# Side-chain chemistry at a nanobody interface with a nucleotidyltransferase domain

The site posed a problem of mixed chemistry. Acidic side chains lay close to hydrophobic and hydroxyl-bearing ones, across helices, strands and loops, so a binder had to cover nonpolar surface without burying charges unpaired. The target was a nucleotidyltransferase domain-containing protein from Phascolarctobacterium, and the binder a 113-residue nanobody. All structures and binding outcomes were computed, and none was measured.

Target sequence: MRTNLQENQEIEKLKECIVKALNPTKIYLFGSFAEGKQKEDSDFDFYVVMQDNTDERMVSLTTKAYKAIMGIGNRAVDIIVNKEHRFNSRKNLNLTVENEVARKGVLVYGK

Starting nanobody: QVQLQESGGGLVQPGGSLRLSCAASGTTYILPRMGWYRQAPGKERELVASIALFGSVKYAESVEGRFTISRDNVKNTLYLQMNSLKPEDTAMYYCRDRPYRSWGQGTQVTVSS

Folding the sequences together gives this model.
């Protein structure tokens, strides 16, 4: 991962807002920023992992995440939210986003 | 992954209108960032319009004022209303789900006299 100071500050602030809103187990940054290939108009891409016993529906958590990051920076942000079982079951399958995250993602939050 | 199916393309005269639809399946929730792209023969695929869950809409300069992106969250369907069509709008039009990087198969729009 090759990011400048401003990019790091934006990533950290976005991560903090998602953590506060969702209380996830892990957050990965993936895509161009994780690979050091970002351009001036590149999106931030986050994959958010929730514990399996989460009662709230993933659609509701996704909506909360997008709401929590409103107004932070000018760059577009993509957020995926899934339970740990779904992430683990798909991370070794070809052509999945979970495989990309497992192979090229950067863990920015989690235990 | 999400599966996307476009429809509504066709042959239309200059000045005419078409409405494209993109039905999303494989999920029960709203796709939070979606877009329409187009590709003319011999050209790169380009963004036409995008829509975010909380209100942000963007248009390519060449279509602003003529095209309107919208969505129906109940049907999980993305729309592109295309008015005042020009021959330059001739292309294969693709729907995209941004977070999962999924593409539809495309629907052809042909504008010719």

Numbering was sequential along each chain, without an antibody scheme. Every substitution was made in the nanobody, and each mutant was compared with the parent, the best design up to that point.

Initially, the nanobody's CDR1 and CDR2 loops lay against the target helix bearing Thr63 and Tyr66. Its Arg33, Arg98 and Arg101 paired with target carboxylates, and its Pro99 and Tyr100 covered the target's Ile80.

## The helical face and the adjoining strand

The first mutant carried aspartate in place of Thr28, valine in place of Pro32 and tyrosine in place of Leu53, and the prediction was for better binding. Leu53 had met only the target's Thr63, whereas tyrosine spread across Thr62, Thr63 and Tyr66 and hydrogen-bonded to Thr63. A ring with a hydroxyl plausibly suited this partly polar helix, although its contribution was not isolated. Val32 kept proline's contact with the target's Tyr66, and Asp28 merely grazed the surface. All three substitutions were carried forward.

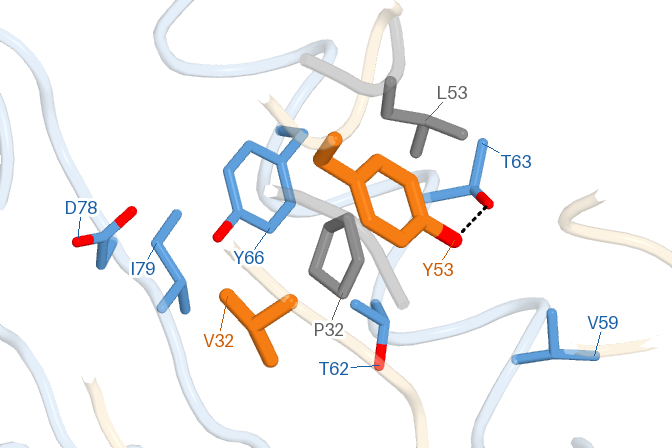
Tyrosine for Leu53 and valine for Pro32 near target Thr62, Thr63 and Tyr66, with old side chains gray, new ones orange and target residues blue. Throughout, dashed lines are the polar contacts of just the one model drawn; the text counts only contacts that most of the models share.

Introducing serine in place of Asp28 and tyrosine in place of Pro99 was expected to weaken binding. Ser28 hardly engaged the target. Proline, in CDR3, had rested on the target's Asp78 and Ile80, while tyrosine reached further and hydrogen-bonded to Asn82, Arg86, Arg90 and Glu98. The pose shifted, however, and the nanobody's Tyr53 lost its bond to target Thr63. The new contacts may have come at the expense of the fit along the helix.

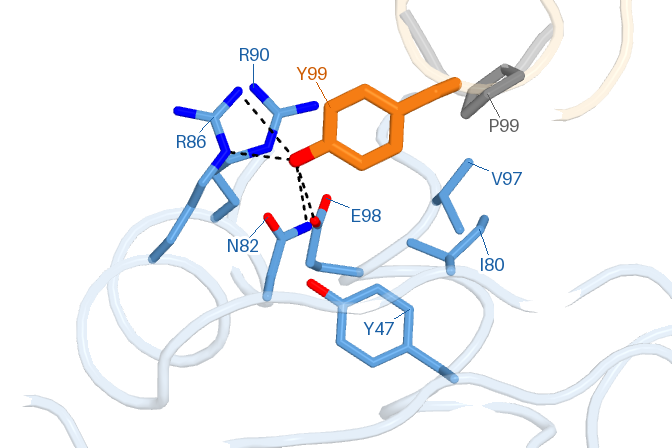
Tyrosine for Pro99 among target Ile80, Asn82, Arg86 and Glu98, with the old binder laid onto the new pose.

With phenylalanine in place of Val32, leucine in place of Phe54 and threonine in place of Arg101, modelled binding strength fell far below the parent's. No reliable pose emerged. In the parent, Val32 and Phe54 had lain against the target's Tyr66 and Arg101 had paired with its Glu100, so crowding at position 32 and a lost ion pair were both possible causes.

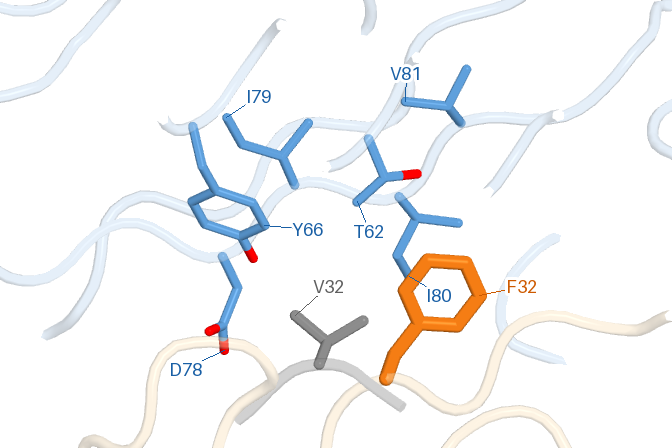
Phenylalanine for Val32, with target Thr62, Tyr66, Asp78 and Ile80.

The computed effect of valine in place of Ile30, threonine in place of Val57 and histidine in place of Pro99 was favorable. Histidine kept proline's packing on the target's Asp78 and Ile80, reached its Phe30 and hydrogen-bonded to Asp78. Imidazole can both cover nonpolar surface and donate a bond to a carboxylate, which made it the likeliest contributor. Val30 covered the target's Met58, Val59 and Thr62 as isoleucine had, and position 57 remained outside the interface. This mutant became the parent.

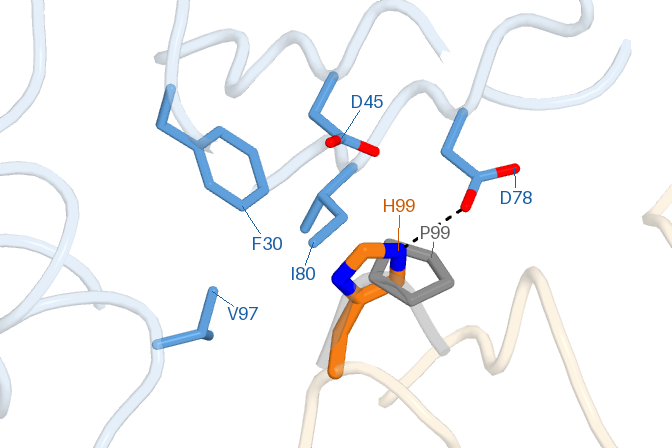
Histidine for Pro99, with target Phe30, Asp78 and Ile80.

Phenylalanine in place of Tyr29, with glutamate in place of both Arg33 and Tyr53, left the nanobody a far weaker binder in the prediction. Its placement was uncertain. Arg33 had formed salt bridges with the target's Asp43 and Asp78, where glutamate would probably be repelled. The mutant also gave up the ring of Tyr53 and the hydroxyl through which Tyr29 had bonded to target Arg90.

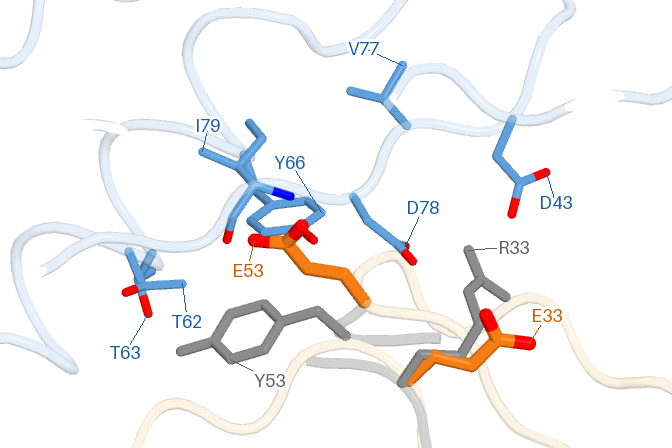
Glutamate for Tyr53 and Arg33 near target Asp43, Thr63 and Asp78, with the mutant laid onto the earlier design's pose.

Isoleucine in place of Leu31, glutamate in place of Phe54 and glycine in place of Tyr100 were predicted to render the nanobody more potent at binding. The substituted positions did not explain this. Position 31 made no lasting contact before or after, Glu54 kept only target Tyr66 from phenylalanine's broad footprint, and glycine surrendered tyrosine's contacts with target Asn82 and Val97. Elsewhere, though, the nanobody's Asp28 and Lys58 gained salt bridges to target Arg86 and Asp43, respectively, and its Val32 met target Ile80. Shedding bulk may have let the loops settle differently. The substitutions were retained.

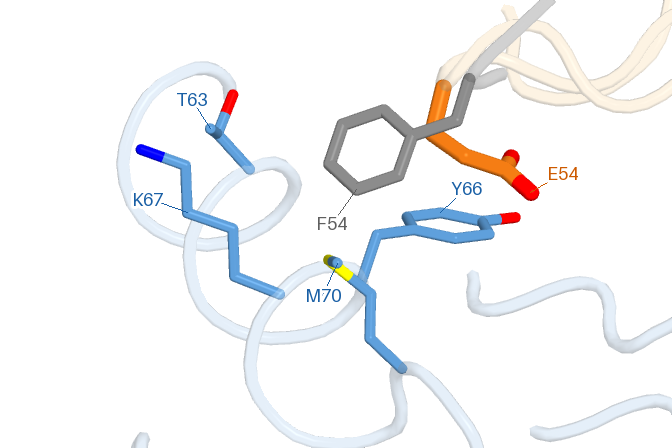
Glutamate for Phe54, with target Thr63, Tyr66, Lys67 and Met70.

## The acidic patch and its hydrophobic border

For leucine in place of Tyr53, phenylalanine in place of Arg98 and asparagine in place of Arg101, the prediction was far worse binding. Arg98 had bridged the target's Asp43, Asp45 and Asp78, but phenylalanine found no stable partner. Asn101 only brushed target Leu95, abandoning Val97 and Glu100, and Leu53 retained just Thr62 on the target helix. Lost charge pairing and reduced helix coverage probably both counted.

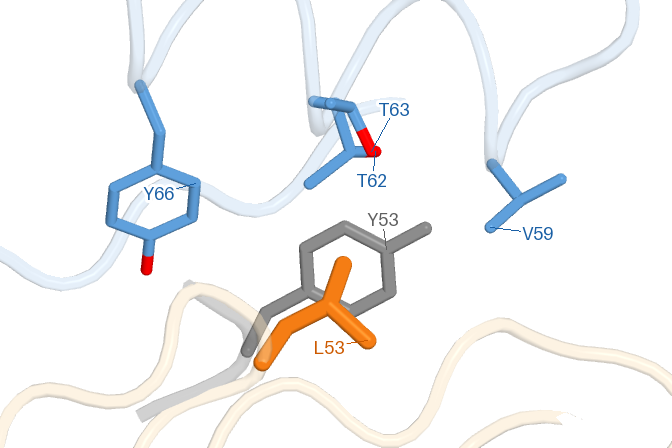
Leucine for Tyr53, with target Thr62, Thr63 and Tyr66.

Introducing tyrosine in place of Arg33 and aspartate in place of His99 was expected to weaken binding greatly. The complex could not be modelled with confidence. Both original residues had engaged the target's Asp78, so the mutant removed a positive charge and added a negative one beside the same carboxylate, presumably an electrostatic mismatch.

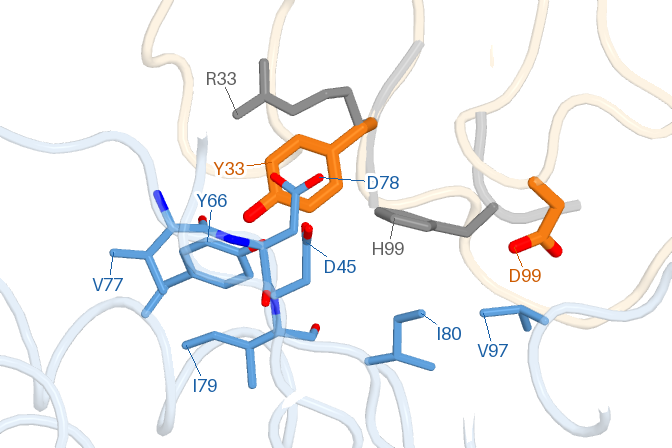
Aspartate for His99 and tyrosine for Arg33 near target Asp45, Asp78 and Ile80, with the mutant laid onto the earlier design's pose.

Predicted binding strength with lysine in place of Val32 and isoleucine in place of Arg33 was far lower than the parent's. No dependable pose was found. Moving the positive charge by one residue apparently did not preserve its role: lysine occupied a position that had faced the target's hydrophobic Ile80, and isoleucine could not pair with its aspartates.

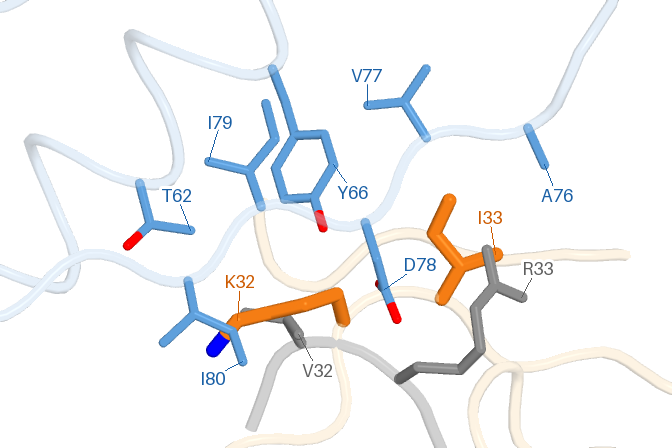
Lysine for Val32 and isoleucine for Arg33, with target Tyr66, Asp78 and Ile80.

The computed effect of leucine in place of Tyr29, phenylalanine in place of His99 and asparagine in place of Arg101 was strongly unfavorable. Phenylalanine packed on the same target residues as histidine but could not hydrogen-bond to Asp78. Leu29 lost touch with the target's Arg86, and Asn101 lacked the salt bridge to its Glu100. The unchanged Asp28 and Arg98 of the nanobody also lost ion pairs, suggesting that packing alone could not maintain the polar network.

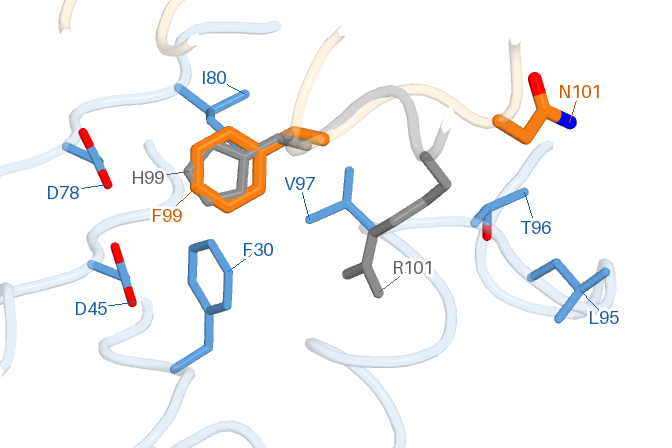
Phenylalanine for His99 and asparagine for Arg101, with target Phe30, Asp78, Leu95 and Val97.

Arginine in place of Val30, glutamate in place of Lys58 and glycine in place of Arg101 left a much weaker predicted binder. Its pose was unresolved. Val30 had sat on the largely nonpolar patch formed by the target's Met58, Val59 and Thr62, probably a poor setting for a long charged side chain. Glutamate reversed the charge that had faced target Asp43, and glycine removed the partner of target Glu100.

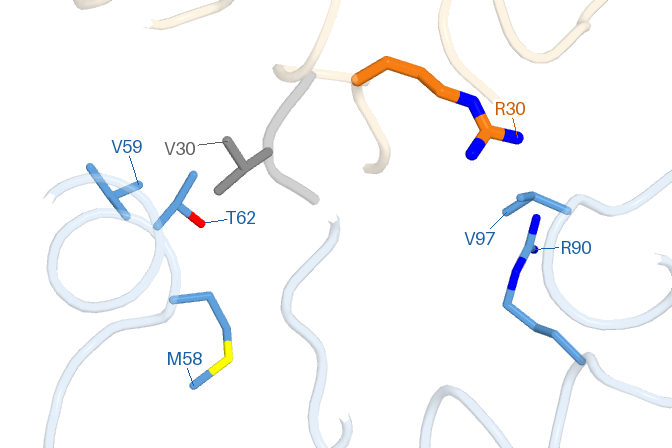
Arginine for Val30 near target Met58, Val59 and Thr62, with the mutant laid onto the earlier design's pose.

Isoleucine in place of Val32, valine in place of Tyr53 and lysine in place of Arg101 were predicted to render the nanobody far less potent at binding. The model gave no trustworthy arrangement. The substitutions at 32 and 101 were conservative, whereas valine lacked the reach and hydroxyl with which Tyr53 had engaged the target helix. That was the obvious suspect, but a strict need for valine at 32 or arginine at 101 could not be excluded.

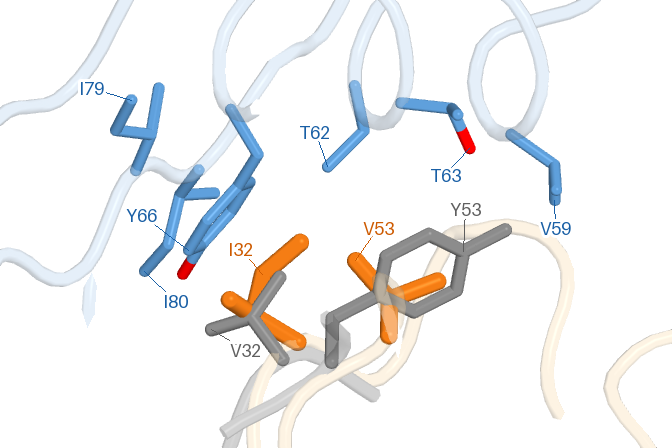
Isoleucine for Val32 and valine for Tyr53, with target Thr62, Thr63, Tyr66 and Ile80.

For leucine in place of Tyr53 and proline in place of His99, the calculation indicated far worse binding. The mutant could not be confidently positioned. Both substitutions restored starting residues, neither able to supply the side-chain hydrogen bonds to the target's Thr63 and Asp78. Since the starting design had accommodated both, the altered loops may have come to depend on those bonds.

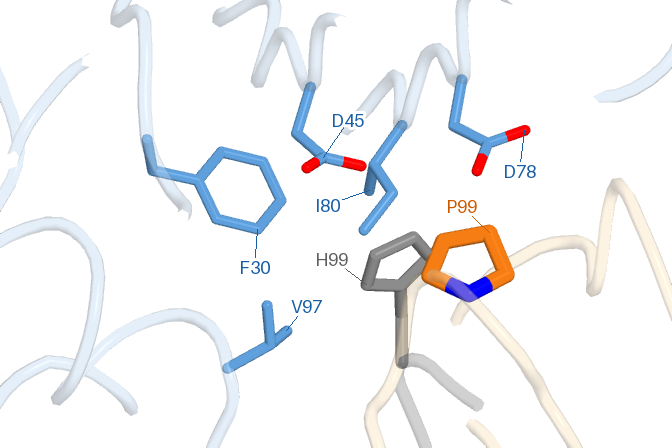
Proline for His99, with target Phe30, Asp78, Ile80 and Val97.

## The rim of the site and its charged centre

Introducing glycine in place of Asp28, serine in place of Tyr29 and asparagine in place of Lys58 was expected to weaken binding. Asp28 had paired with the target's Arg86 while Tyr29 lay against it, and their small replacements only skimmed that area. Asn58 lost the salt bridge to target Asp43. The smaller penalty than in the preceding mutants suggested that these contacts played a supporting role.

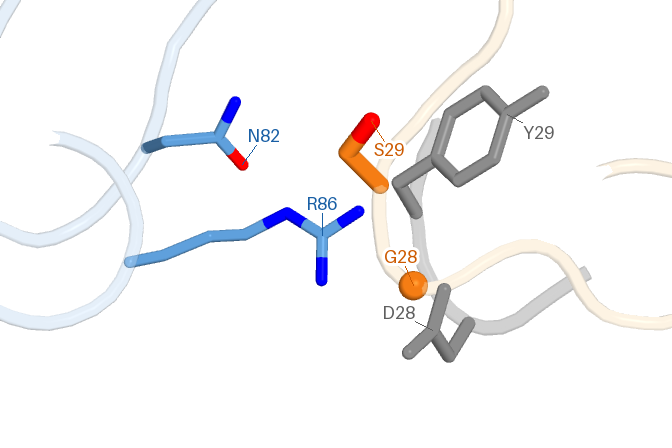
Serine for Tyr29 and glycine for Asp28, with target Asn82 and Arg86.

With glutamine in place of Glu54, glycine in place of Arg98 and glutamine in place of Arg101, modelled binding strength lay far below the parent's. Gln54 still touched the target's Tyr66. Gly98, however, left the aspartate cluster, and Gln101 exchanged target Val97 and Glu100 for Leu95. The nanobody's Tyr53 also parted from target Thr63, so the CDR3 charges may have helped to seat the whole interface.

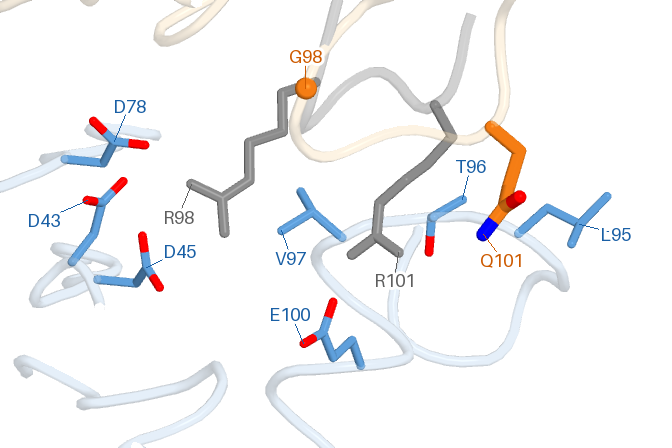
Glutamine for Arg101 and glycine for Arg98, with target Asp43, Asp45, Asp78, Leu95 and Glu100.

The computed effect of phenylalanine in place of Tyr29, leucine in place of Tyr53 and phenylalanine in place of Glu54 was strongly unfavorable. No convincing complex was obtained, although all the interface arginines remained. Phe54 had been tolerated in earlier parents and Phe29 kept a ring for the target's Arg86, so suspicion fell mainly on the loss of Tyr53 from the target helix.

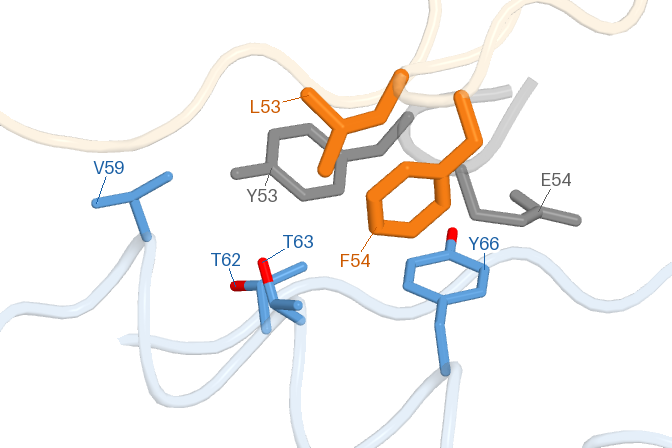
Leucine for Tyr53 and phenylalanine for Glu54, with target Thr62, Thr63 and Tyr66.

Glycine in place of Ala52 and asparagine in place of Glu54 left the nanobody a stronger predicted binder. Position 52 made no persistent contact in either form, and asparagine rested on the target's Tyr66 as glutamate had. The nanobody's Val32 extended its packing to target Asp78 and Ile79, but this had also occurred in weaker mutants, so the contacts did not account for the gain. Both substitutions were carried forward.

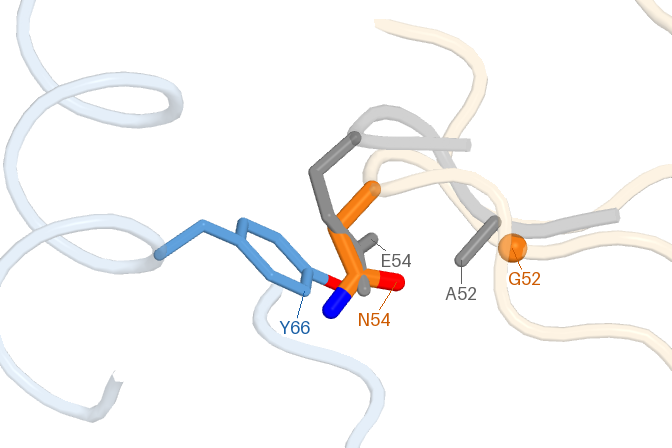
Asparagine for Glu54 and glycine for Ala52, with target Tyr66.

Lysine in place of Val32, tyrosine in place of Arg33 and phenylalanine in place of His99 were predicted to render the nanobody much less potent at binding. No pose could be assigned reliably. Lysine put a charge where valine had packed along the target strand, and the two rings removed the salt bridge and hydrogen bond to target Asp78, probably leaving that carboxylate poorly compensated.

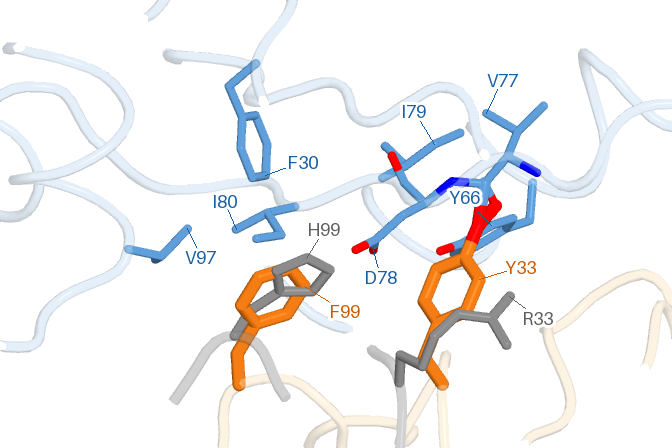
Phenylalanine for His99 and tyrosine for Arg33, with target Phe30, Asp78 and Ile80.

## Requirements of the site

The best design overall was the mutant that introduced Gly52 and Asn54. Its interface was modelled with confidence, and its predicted binding was far better than that of the starting nanobody.

Final nanobody: QVQLQESGGGLVQPGGSLRLSCAASGTDYVIVRMGWYRQAPGKERELVASIGYNGSTKYAESVEGRFTISRDNVKNTLYLQMNSLKPEDTAMYYCRDRHGRSWGQGTQVTVSS

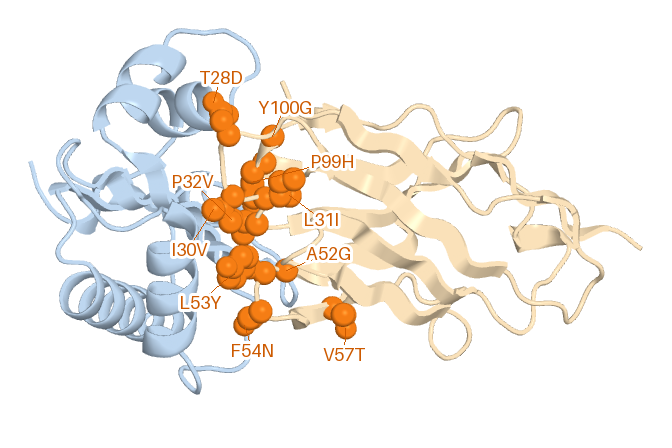
The final complex, with the target pale blue, the binder pale orange and side chains that differ from the start as orange spheres.

Because substitutions were always made in groups, the preference at each position remained an inference. The predictions favored positive charge against the target's acidic residues: Arg33 and Arg98 at the cluster of Asp43, Asp45 and Asp78, Arg101 at Glu100, and Lys58 in support at Asp43. They also favored rings able to donate hydrogen bonds, with Tyr53 on the target's Thr62, Thr63 and Tyr66, and His99 between its Asp78 and the hydrophobic Phe30, Ile80 and Val97.

Compact nonpolar side chains suited nanobody positions 30 and 32, facing the target's Met58 patch and Ile80 strand, while Asp28 and Tyr29 complemented target Arg86. Large aromatics were dispensable at positions 54 and 100, where asparagine and glycine served. The predictions argued against replacing any interface arginine, placing acids opposite the target's aspartates, introducing charge at 30 or 32, enlarging Val32, or exchanging Tyr53 or His99 for side chains that offered packing alone.